# Shaping a minibinder against Stage III sporulation protein AH

The target is Stage III sporulation protein AH from Proteinivorax, or possibly one domain of it: MIHIVIINIKNPTKQVYKDLLAVAFEVCDIFVLVVRKDLDKNDSLNTILQRLEPFLIKSREQSKWPGTTTYGEEPVAKVHYYRTDNAAKDILIQAADSLYKWIQPELPEDLSFLKREKEWLINTSHEKDCLIITNEKAEINNIVNIEGIKTKMEKIEG

The starting design is a minibinder of 91 residues: MREPAIRINLTERVLTPEELEEIVARVVDEGEWIESPVEIRLRREVDEELYRRLLEILRRRRPDVENPEIEVMNRKIGEGVYHTIITVARR

Predicted structure:
Amino acid sequence: MIHIVIINIKNPTKQVYKDLLAVAFEVCDIFVLVVRKDLDKNDSLNTILQRLEPFLIKSREQSKWPGTTTYGEEPVAKVHYYRTDNAAKDILIQAADSLYKWIQPELPEDLSFLKREKEWLINTSHEKDCLIITNEKAEINNIVNIEGIKTKMEKIEG
Amino acid sequence: MREPAIRINLTERVLTPEELEEIVARVVDEGEWIESPVEIRLRREVDEELYRRLLEILRRRRPDVENPEIEVMNRKIGEGVYHTIITVARR
Repeated sequence: MIHIVIINIKNPTKQVYKDLLAVAFEVCDIFVLVVRKDLDKNDSLNTILQRLEPFLIKSREQSKWPGTTTYGEEPVAKVHYYRTDNAAKDILIQAADSLYKWIQPELPEDLSFLKREKEWLINTSHEKDCLIITNEKAEINNIVNIEGIKTKMEKIEG
Repeated sequence: MREPAIRINLTERVLTPEELEEIVARVVDEGEWIESPVEIRLRREVDEELYRRLLEILRRRRPDVENPEIEVMNRKIGEGVYHTIITVARR
């Protein structure tokens, strides 16, 4: 039986944030940043997006991204998909000290991570909600053993 | 915009689709959304079919308003658990 675990991370800030990114960059091959059109304040995002451009895989206008589904007349966001390169990790660590800081207008929305096209880390910054979804014991151990991390876990039975 | 003029928080329980339709109909009729967005926060997912029914309510009840919109944002916060925001506004 395969057990899927949802790990709610209570404090993805400061050193915990850096350590979470280190695990995410080891486990995942893609990170996602979202620019909502209704929140875009012109030039505030140009610097971070330019710094991350070398790692850009694709950009799509979308109504959906990790953890979020929207409906409306037009796609509400431009969703950027990036390779989890260590140089990109350094940029993410320099740009913020918390997953919850990934909010427009200062930064793109909802920094999230994919493992082989499956949602692995879902961060909804406005909700202050950070979830990791995994069925790998090694990944669970690497997360819960982060110094200072506060988690709540939920098993999903198949 | 992060701060709408009016927020309606209905997260204490999971509404039925019919209850949500009735609330949206009232919001649409009252018309405060025409000047400033009205945001409805709830604990249920709004799927595409329910979204289209809400949009139909808006269009049927306020054909007098130009460019009326309903936007839905479903945020997954657990297995089968959602925080959903419905925004009624004029574009």

The site centres on an exposed strand of the target, Thr68 to Tyr71. The binder's third strand lies alongside it, making backbone hydrogen bonds to target Gly67, Thr69 and Tyr71. At one end, the binder's second helix meets target Tyr71; at the other, a binder loop reaches target Ile156.

These structures, and the effect of every swap, are computed predictions rather than measurements. Each candidate is made from, and compared with, the best design so far, called the parent sequence.

## The paired strand and its flanking loops

The first candidate swaps binder Lys76 to Gln and Arg91 to Ala. Lys76 rests against target Gly67 and shares a backbone hydrogen bond with it, while Arg91 forms a salt bridge with target Glu73. Predicted affinity is much lower, and no reliable bound arrangement emerges. Glutamine can make the same backbone bond, so the loss of lysine's long hydrocarbon stem may matter, although the two swaps are not separated here.

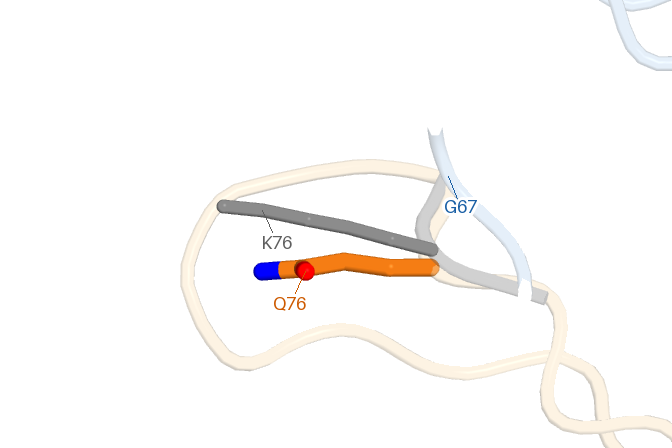
Binder Lys76 to Gln is laid onto the parent's pose near target Gly67, with the old side chain gray, the new one orange and target residues blue. These views use one predicted model apiece and draw its polar contacts as dashes; the text follows the consensus of the predictions, so the two can differ.

Next, binder Ile77, which leans on target Asp129, and Arg91, the partner of target Glu73, both become Tyr. The modelled interaction gets weaker. Tyr77 touches target Glu127 as well as Asp129, while Tyr91 finds no lasting partner. A bulky ring may fit poorly against these acidic residues, or the cost may lie with Tyr91.

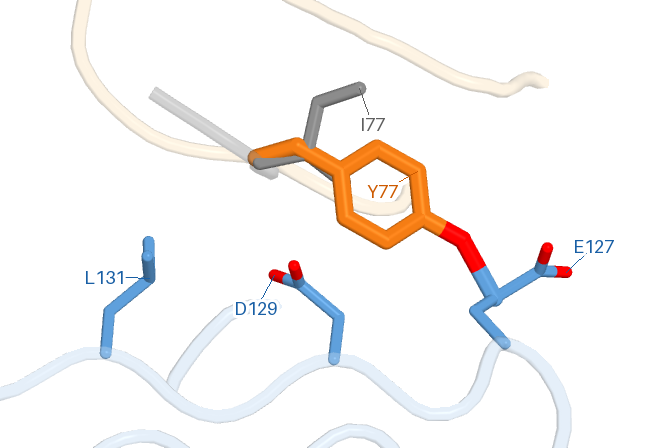
Binder Ile77 to Tyr is shown with target Glu127, Asp129 and Leu131.

Another candidate changes binder Glu79 to Lys, where the loop lies against target Ile156, and Arg91 to Gly, opposite target Glu73. Predicted affinity is essentially unchanged, and the parent sequence stays. Lys79 only grazes target Glu154, Gly91 has no stable contact, and binder Glu69 now meets target Glu73. The Arg91 salt bridge therefore looks dispensable, unless the other changes compensate for it.

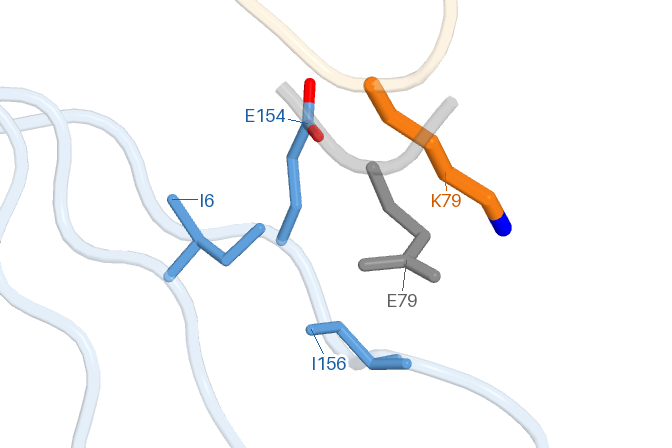
Binder Glu79 to Lys appears beside target Ile6, Glu154 and Ile156.

Binder Met1 to Arg comes with Asn74 to Leu. Met1 brushes target Asp38, whereas Asn74 hydrogen bonds to target Thr69 through both backbone and side chain. The modelled interaction gets far weaker, leaving the binder's placement uncertain. Leucine's shape may suit this stretch of paired strand poorly, but a contribution from Arg1 cannot be excluded.

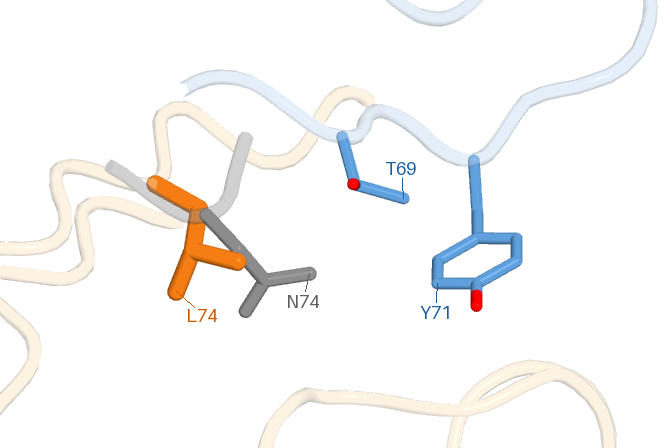
Binder Asn74 to Leu is laid onto the parent's pose near target Thr69 and Tyr71.

The next swaps are binder Met73 to Ser and Glu79 to Phe. Met73 nestles among target Arg36, Trp65, Thr68 and Thr70, and Glu79 touches target Ile156. Predicted affinity is lower. Phe79 keeps the contact with Ile156, but Ser73 only skims target Thr68, Thr69 and Thr70. Serine is probably too short and polar to fill the hollow that methionine occupies.

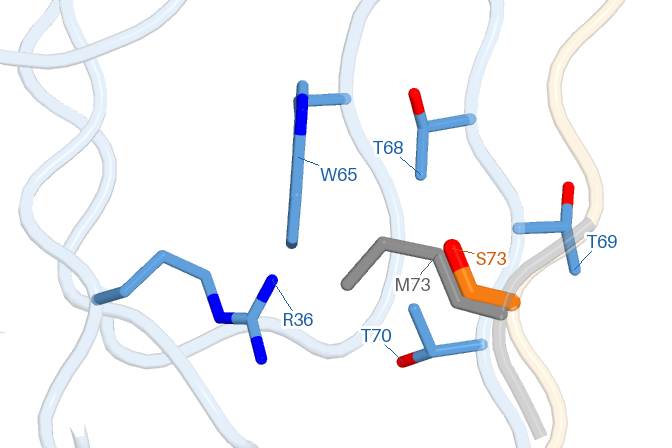
Binder Met73 to Ser is shown among target Arg36, Trp65, Thr68, Thr69 and Thr70.

Within the binder's third strand, Ile70 to Val is paired with Lys76 to Glu. Ile70 makes slight contact with target Tyr71 and Gly72, and Lys76 pairs with target Gly67. The result is a much lower predicted affinity, with no dependable complex to inspect. As with glutamine, a polar group on a shorter stem may be unwelcome at position 76, though neither swap is tested alone.

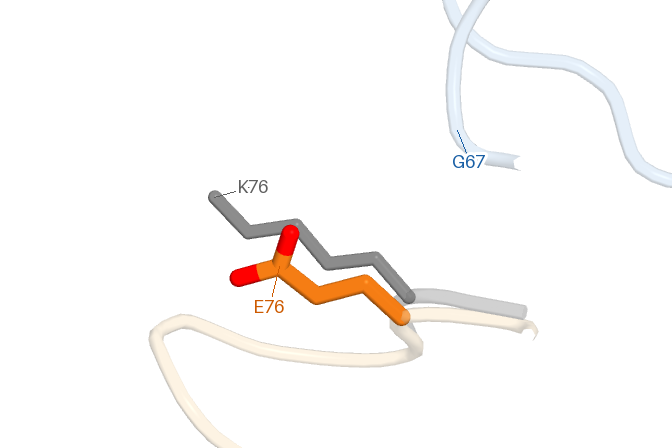
Binder Lys76 to Glu is laid onto the parent's pose beside target Gly67.

Binder Met73 to Arg revisits the hollow by target Trp65, accompanied by Ile85 to Thr at a residue that just reaches target Glu127. The modelled interaction becomes much weaker. Arg73 lies against target Thr68 alone, and Thr85 makes no persistent contact. Binder Arg75 also loses its hydrogen bond to target Thr68, and binder Arg91 its salt bridge. A positive charge near target Arg36 is a plausible source of the disruption.

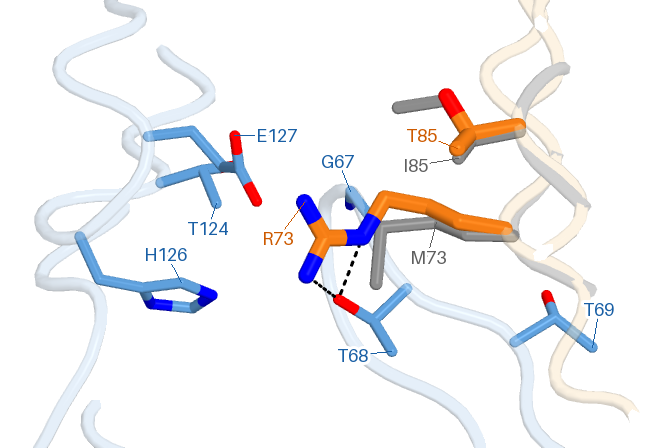
Binder Met73 to Arg and Ile85 to Thr appear near target Thr68, Thr124 and Glu127, with the old binder laid onto the new pose.

## The second helix and the central hollow

Binder Glu48 to Asp and Tyr51 to Leu alter the helix. Both original residues press against target Tyr71, and Glu48 adds a hydrogen bond from its backbone. Predicted affinity is far lower, and the binder has no clear docking position. Shortening one side chain and removing the other's ring probably takes away surface that cradles the target tyrosine.

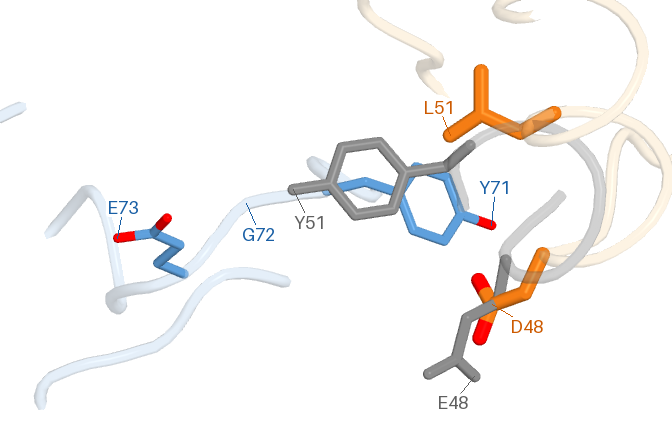
Binder Glu48 to Asp and Tyr51 to Leu are shown with target Tyr71, Gly72 and Glu73.

The following candidate combines binder Tyr51 to Phe, against target Tyr71, with Met73 to Arg, in the hollow lined by target Arg36 and Trp65. The modelled interaction gets far weaker, and its geometry is too uncertain to read. Phenylalanine keeps the ring, so suspicion falls on Arg73, now shared by two large losses. The missing hydroxyl could still contribute.

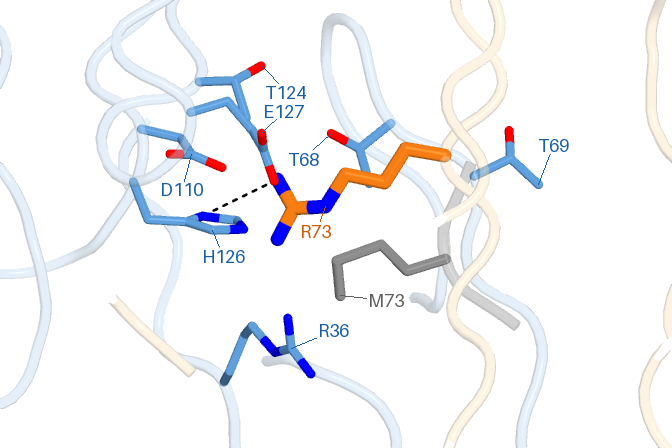
Binder Met73 to Arg appears with nearby target residues including Arg36, Thr68 and Asp110.

## The loop near target Ile156 and the strand leading to it

Still working from the starting design, a candidate swaps binder Glu3 to Arg and Glu79 to Pro. Glu3 has no regular contact with the target, and Glu79 rests on target Ile156. Predicted affinity is higher, and this becomes the parent sequence. Arg3 remains unengaged, while Pro79 lies across target Ile6, Glu154 and Ile156. Its nonpolar ring likely suits the two isoleucines and may stiffen the loop, although the charge reversal at position 3 could also help.

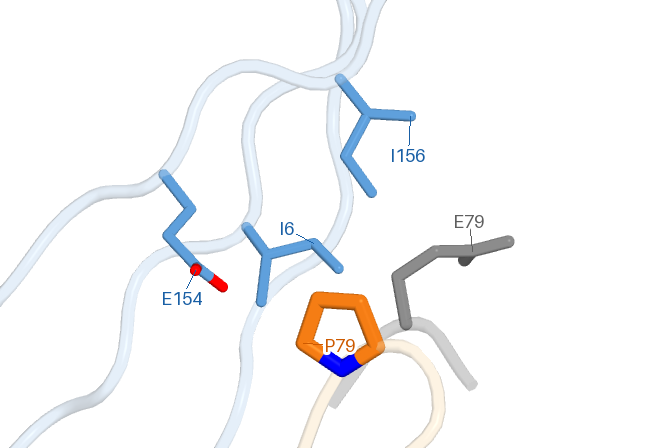
Binder Glu79 to Pro is shown against target Ile6, Glu154 and Ile156.

Binder Met73 to Gly and Ile77 to Val come next. In this parent, Met73 fills the central hollow and Ile77 touches target Glu127 and Asp129. A much weaker modelled interaction follows. Gly73 scarcely reaches target Thr69 and Thr70, and Val77 retains only Asp129. Glycine leaves the hollow empty and tends to destabilize strands, which probably explains much of the loss.

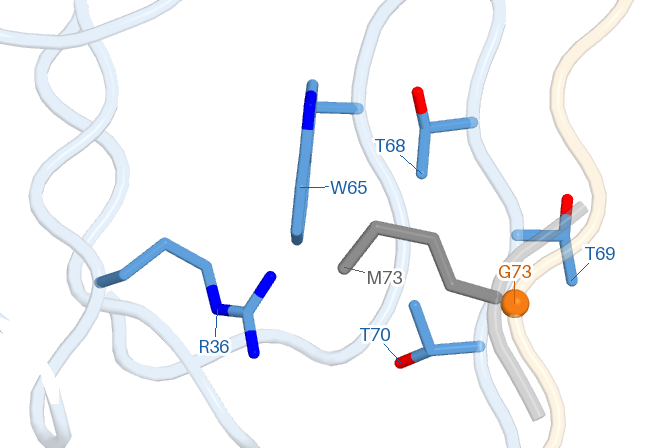
Binder Met73 to Gly appears among target Arg36, Trp65, Thr68, Thr69 and Thr70.

## Around target Tyr71 and the charged contacts

Binder Asp47 and Glu71, each in glancing contact with target Tyr71, both become Ser. The modelled interaction gets stronger, and both swaps enter the parent sequence. The serines still only brush Tyr71, with Ser71 also grazing target Gly72, and binder Asn74 loses its side-chain hydrogen bond to target Thr69. These contacts do not explain the gain. Removing two negative charges might ease the approach to a target loop carrying Glu73 and Glu74.

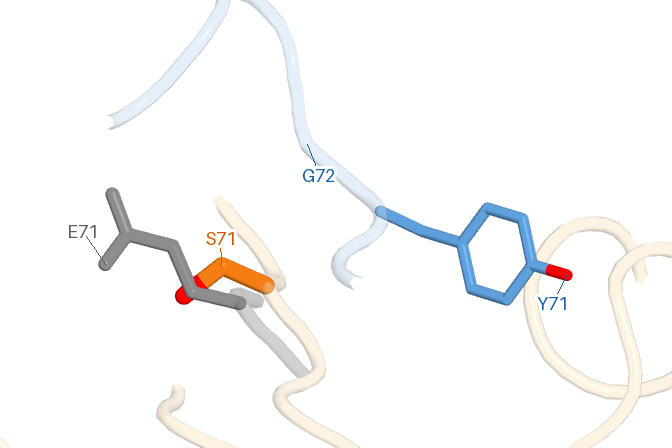
Binder Glu71 to Ser is shown beside target Tyr71 and Gly72.

Nearby, binder Val46 to Pro is combined with Glu48 to Leu. Val46 lightly touches target Tyr71, and Glu48 sits against it. Predicted affinity is much lower. The binder shifts, putting Pro46 on Tyr71 and Leu48 on target Gly72. Binder Arg3 gains contact with target Leu39 and a salt bridge to Glu109, but approaches the like charge of target Arg36. Meanwhile, binder Met73 loses target Arg36, Trp65 and Thr68. The new peripheral contacts apparently cannot repay that loss at the centre.

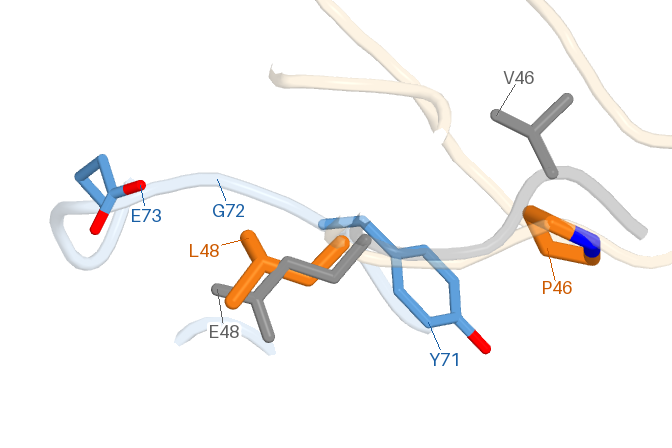
Binder Val46 to Pro and Glu48 to Leu appear near target Tyr71, Gly72 and Glu73, with the old binder laid onto the new pose.

Another candidate takes binder Arg2 to Lys and Ser47 to Glu. Arg2 has no settled partner in this parent, and Ser47 skims target Tyr71. The modelled interaction holds about level, so neither swap is kept. Lys2 grazes target Asp40, Glu47 still skims Tyr71, and binder Asn74 regains its side-chain bond to target Thr69. An acid seems tolerable at position 47, which argues against crediting the earlier gain to charge removal there.

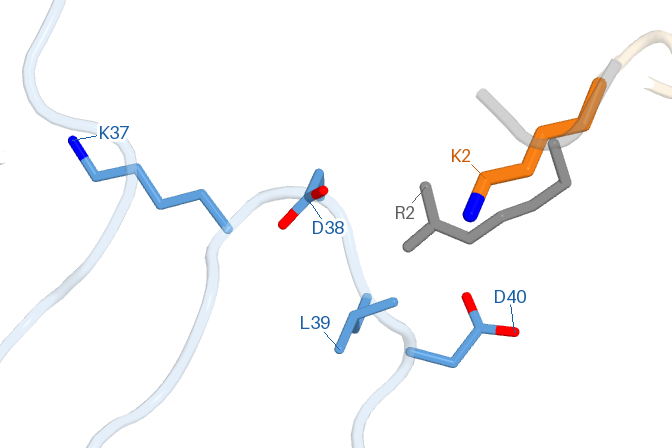
Binder Arg2 to Lys is shown with target Lys37, Asp38, Leu39 and Asp40.

Binder Val46 to Gly, at the fringe of target Tyr71, is tried with Arg75 to His. Arg75 touches target Thr68 and Thr124, hydrogen bonds to Thr68 and forms a salt bridge with target Asp110, despite lying near target Arg36. Predicted affinity comes out lower. His75 keeps the threonine contacts but loses the salt bridge. The binder moves, gaining a backbone hydrogen bond from Gly46 to target Tyr71 and a salt bridge from its Arg41 to target Glu127. Binder Glu48, Met73 and Ile77 part from target Tyr71, Trp65 and Glu127, respectively. Arginine's reach and charge may help hold the alignment, though glycine's flexibility could also disturb it.

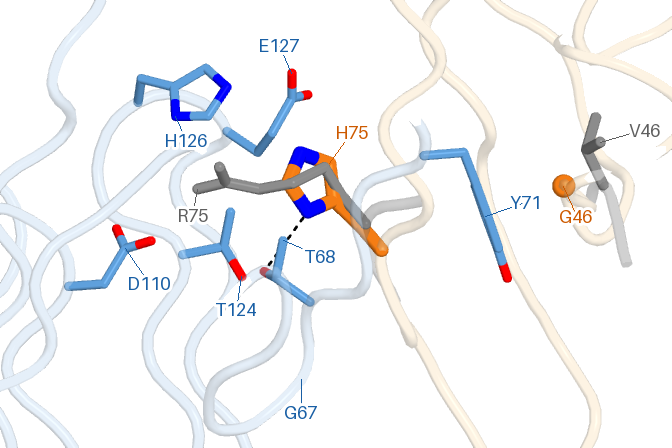
Binder Arg75 to His and Val46 to Gly appear with target residues including Thr68, Tyr71, Asp110 and Thr124.

In the helix, binder Glu48 and Tyr51, both resting on target Tyr71, each become Asp. The modelled interaction gets much weaker, and no trustworthy arrangement is found. Two short, charged side chains are probably a poor surface for an aromatic ring. Both candidates containing Asp48 also change Tyr51, so the two positions' shares remain unresolved.

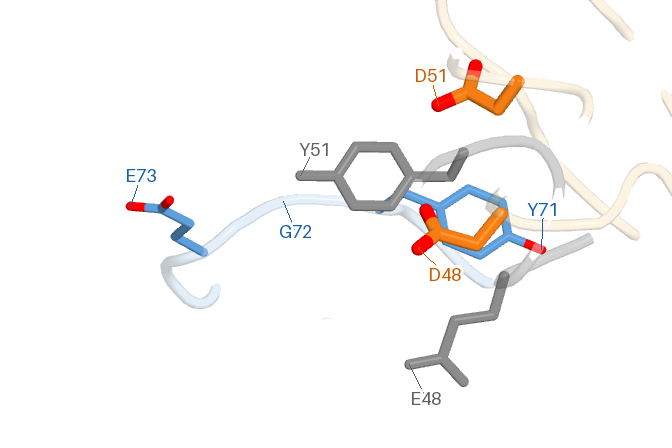
Binder Glu48 to Asp and Tyr51 to Asp are shown near target Tyr71, Gly72 and Glu73.

## The binder's third and fourth strands

Binder Lys76 to Leu is paired with Val81 to Arg. Lys76 lies against target Gly67, backbone bonded to backbone, while Val81 has no consistent target contact. Predicted affinity is higher, and the parent sequence takes both swaps. Leu76 preserves the Gly67 contacts and adds target Leu131, and Arg81 forms a salt bridge with target Glu154. Either addition could drive the gain. Set beside glutamine and glutamate, leucine suggests that position 76 benefits from nonpolar surface and needs no positive charge.

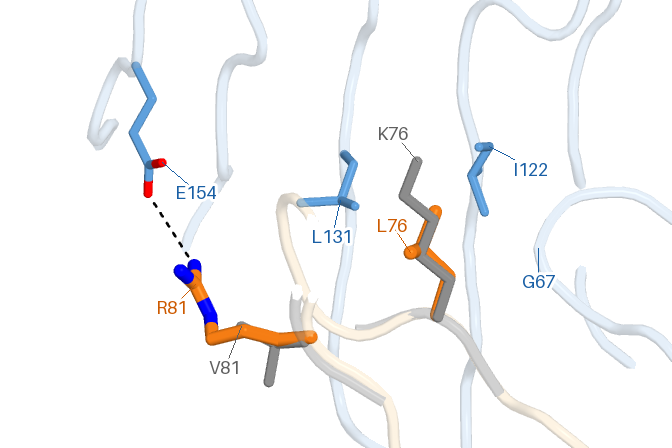
Binder Lys76 to Leu and Val81 to Arg appear with target Gly67, Ile122, Leu131 and Glu154.

Binder Glu69 to Tyr comes with Asn74 to Val. Glu69 just reaches target Glu73, and Asn74 shares a backbone hydrogen bond with target Thr69. Predicted affinity is about the same, and the parent sequence is retained. Tyr69 makes no lasting contact, Val74 keeps the backbone bond, and binder Arg75 loses its packing against target Thr68. The asparagine side chain thus appears optional. Valine is well suited to strands, which may explain why this candidate fares better than the one with Leu74.

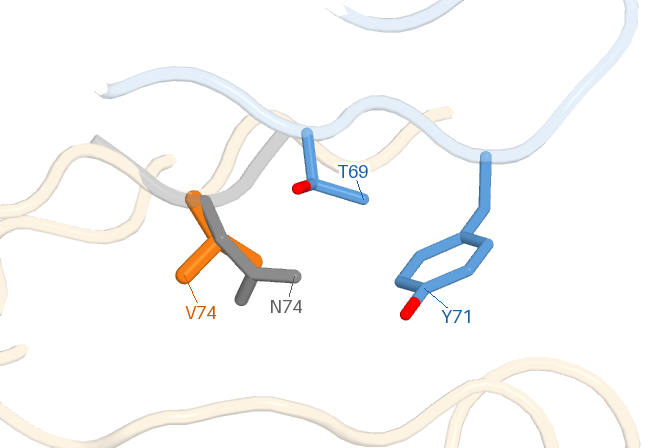
Binder Asn74 to Val is shown beside target Thr69 and Tyr71.

## The interface as a whole

The best design overall carries Glu3 to Arg, Asp47 to Ser, Glu71 to Ser, Lys76 to Leu, Glu79 to Pro and Val81 to Arg. Its predicted affinity is far higher than the starting design's, and its interface is modelled with confidence.

Its sequence is: MRRPAIRINLTERVLTPEELEEIVARVVDEGEWIESPVEIRLRREVSEELYRRLLEILRRRRPDVENPEISVMNRLIGPGRYHTIITVARR

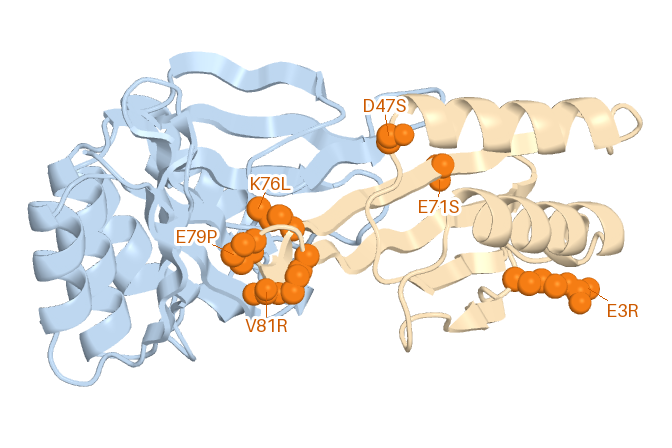
The whole final complex shows the target in pale blue and the binder in pale orange, with side chains that differ from the start as orange spheres.

The predictions favor a binder strand whose backbone at positions 72, 74 and 76 pairs with target Tyr71, Thr69 and Gly67. Binder position 73 wants a long, uncharged side chain like methionine to fill the hollow by target Trp65. Binder Glu48 and Tyr51 are best kept around target Tyr71, along with Arg75 reaching target Asp110, and Ile77 and His83 meeting target Glu127.

Toward the loop, the favored designs offer leucine at 76 to target Leu131, proline at 79 to target Ile6 and Ile156, and arginine at 81 to target Glu154. Serines at binder positions 47 and 71 are favored as a pair, for unclear reasons, while the side chains of Asn74 and Arg91 appear replaceable by some alternatives.

Since every swap comes with a partner, the warnings are inferences too. The predictions discourage a tiny or positive residue at binder position 73, glutamine or glutamate at 76, leucine at 74, shorter side chains at 48 and 51 together, and any peripheral change that pulls Met73 out of its hollow.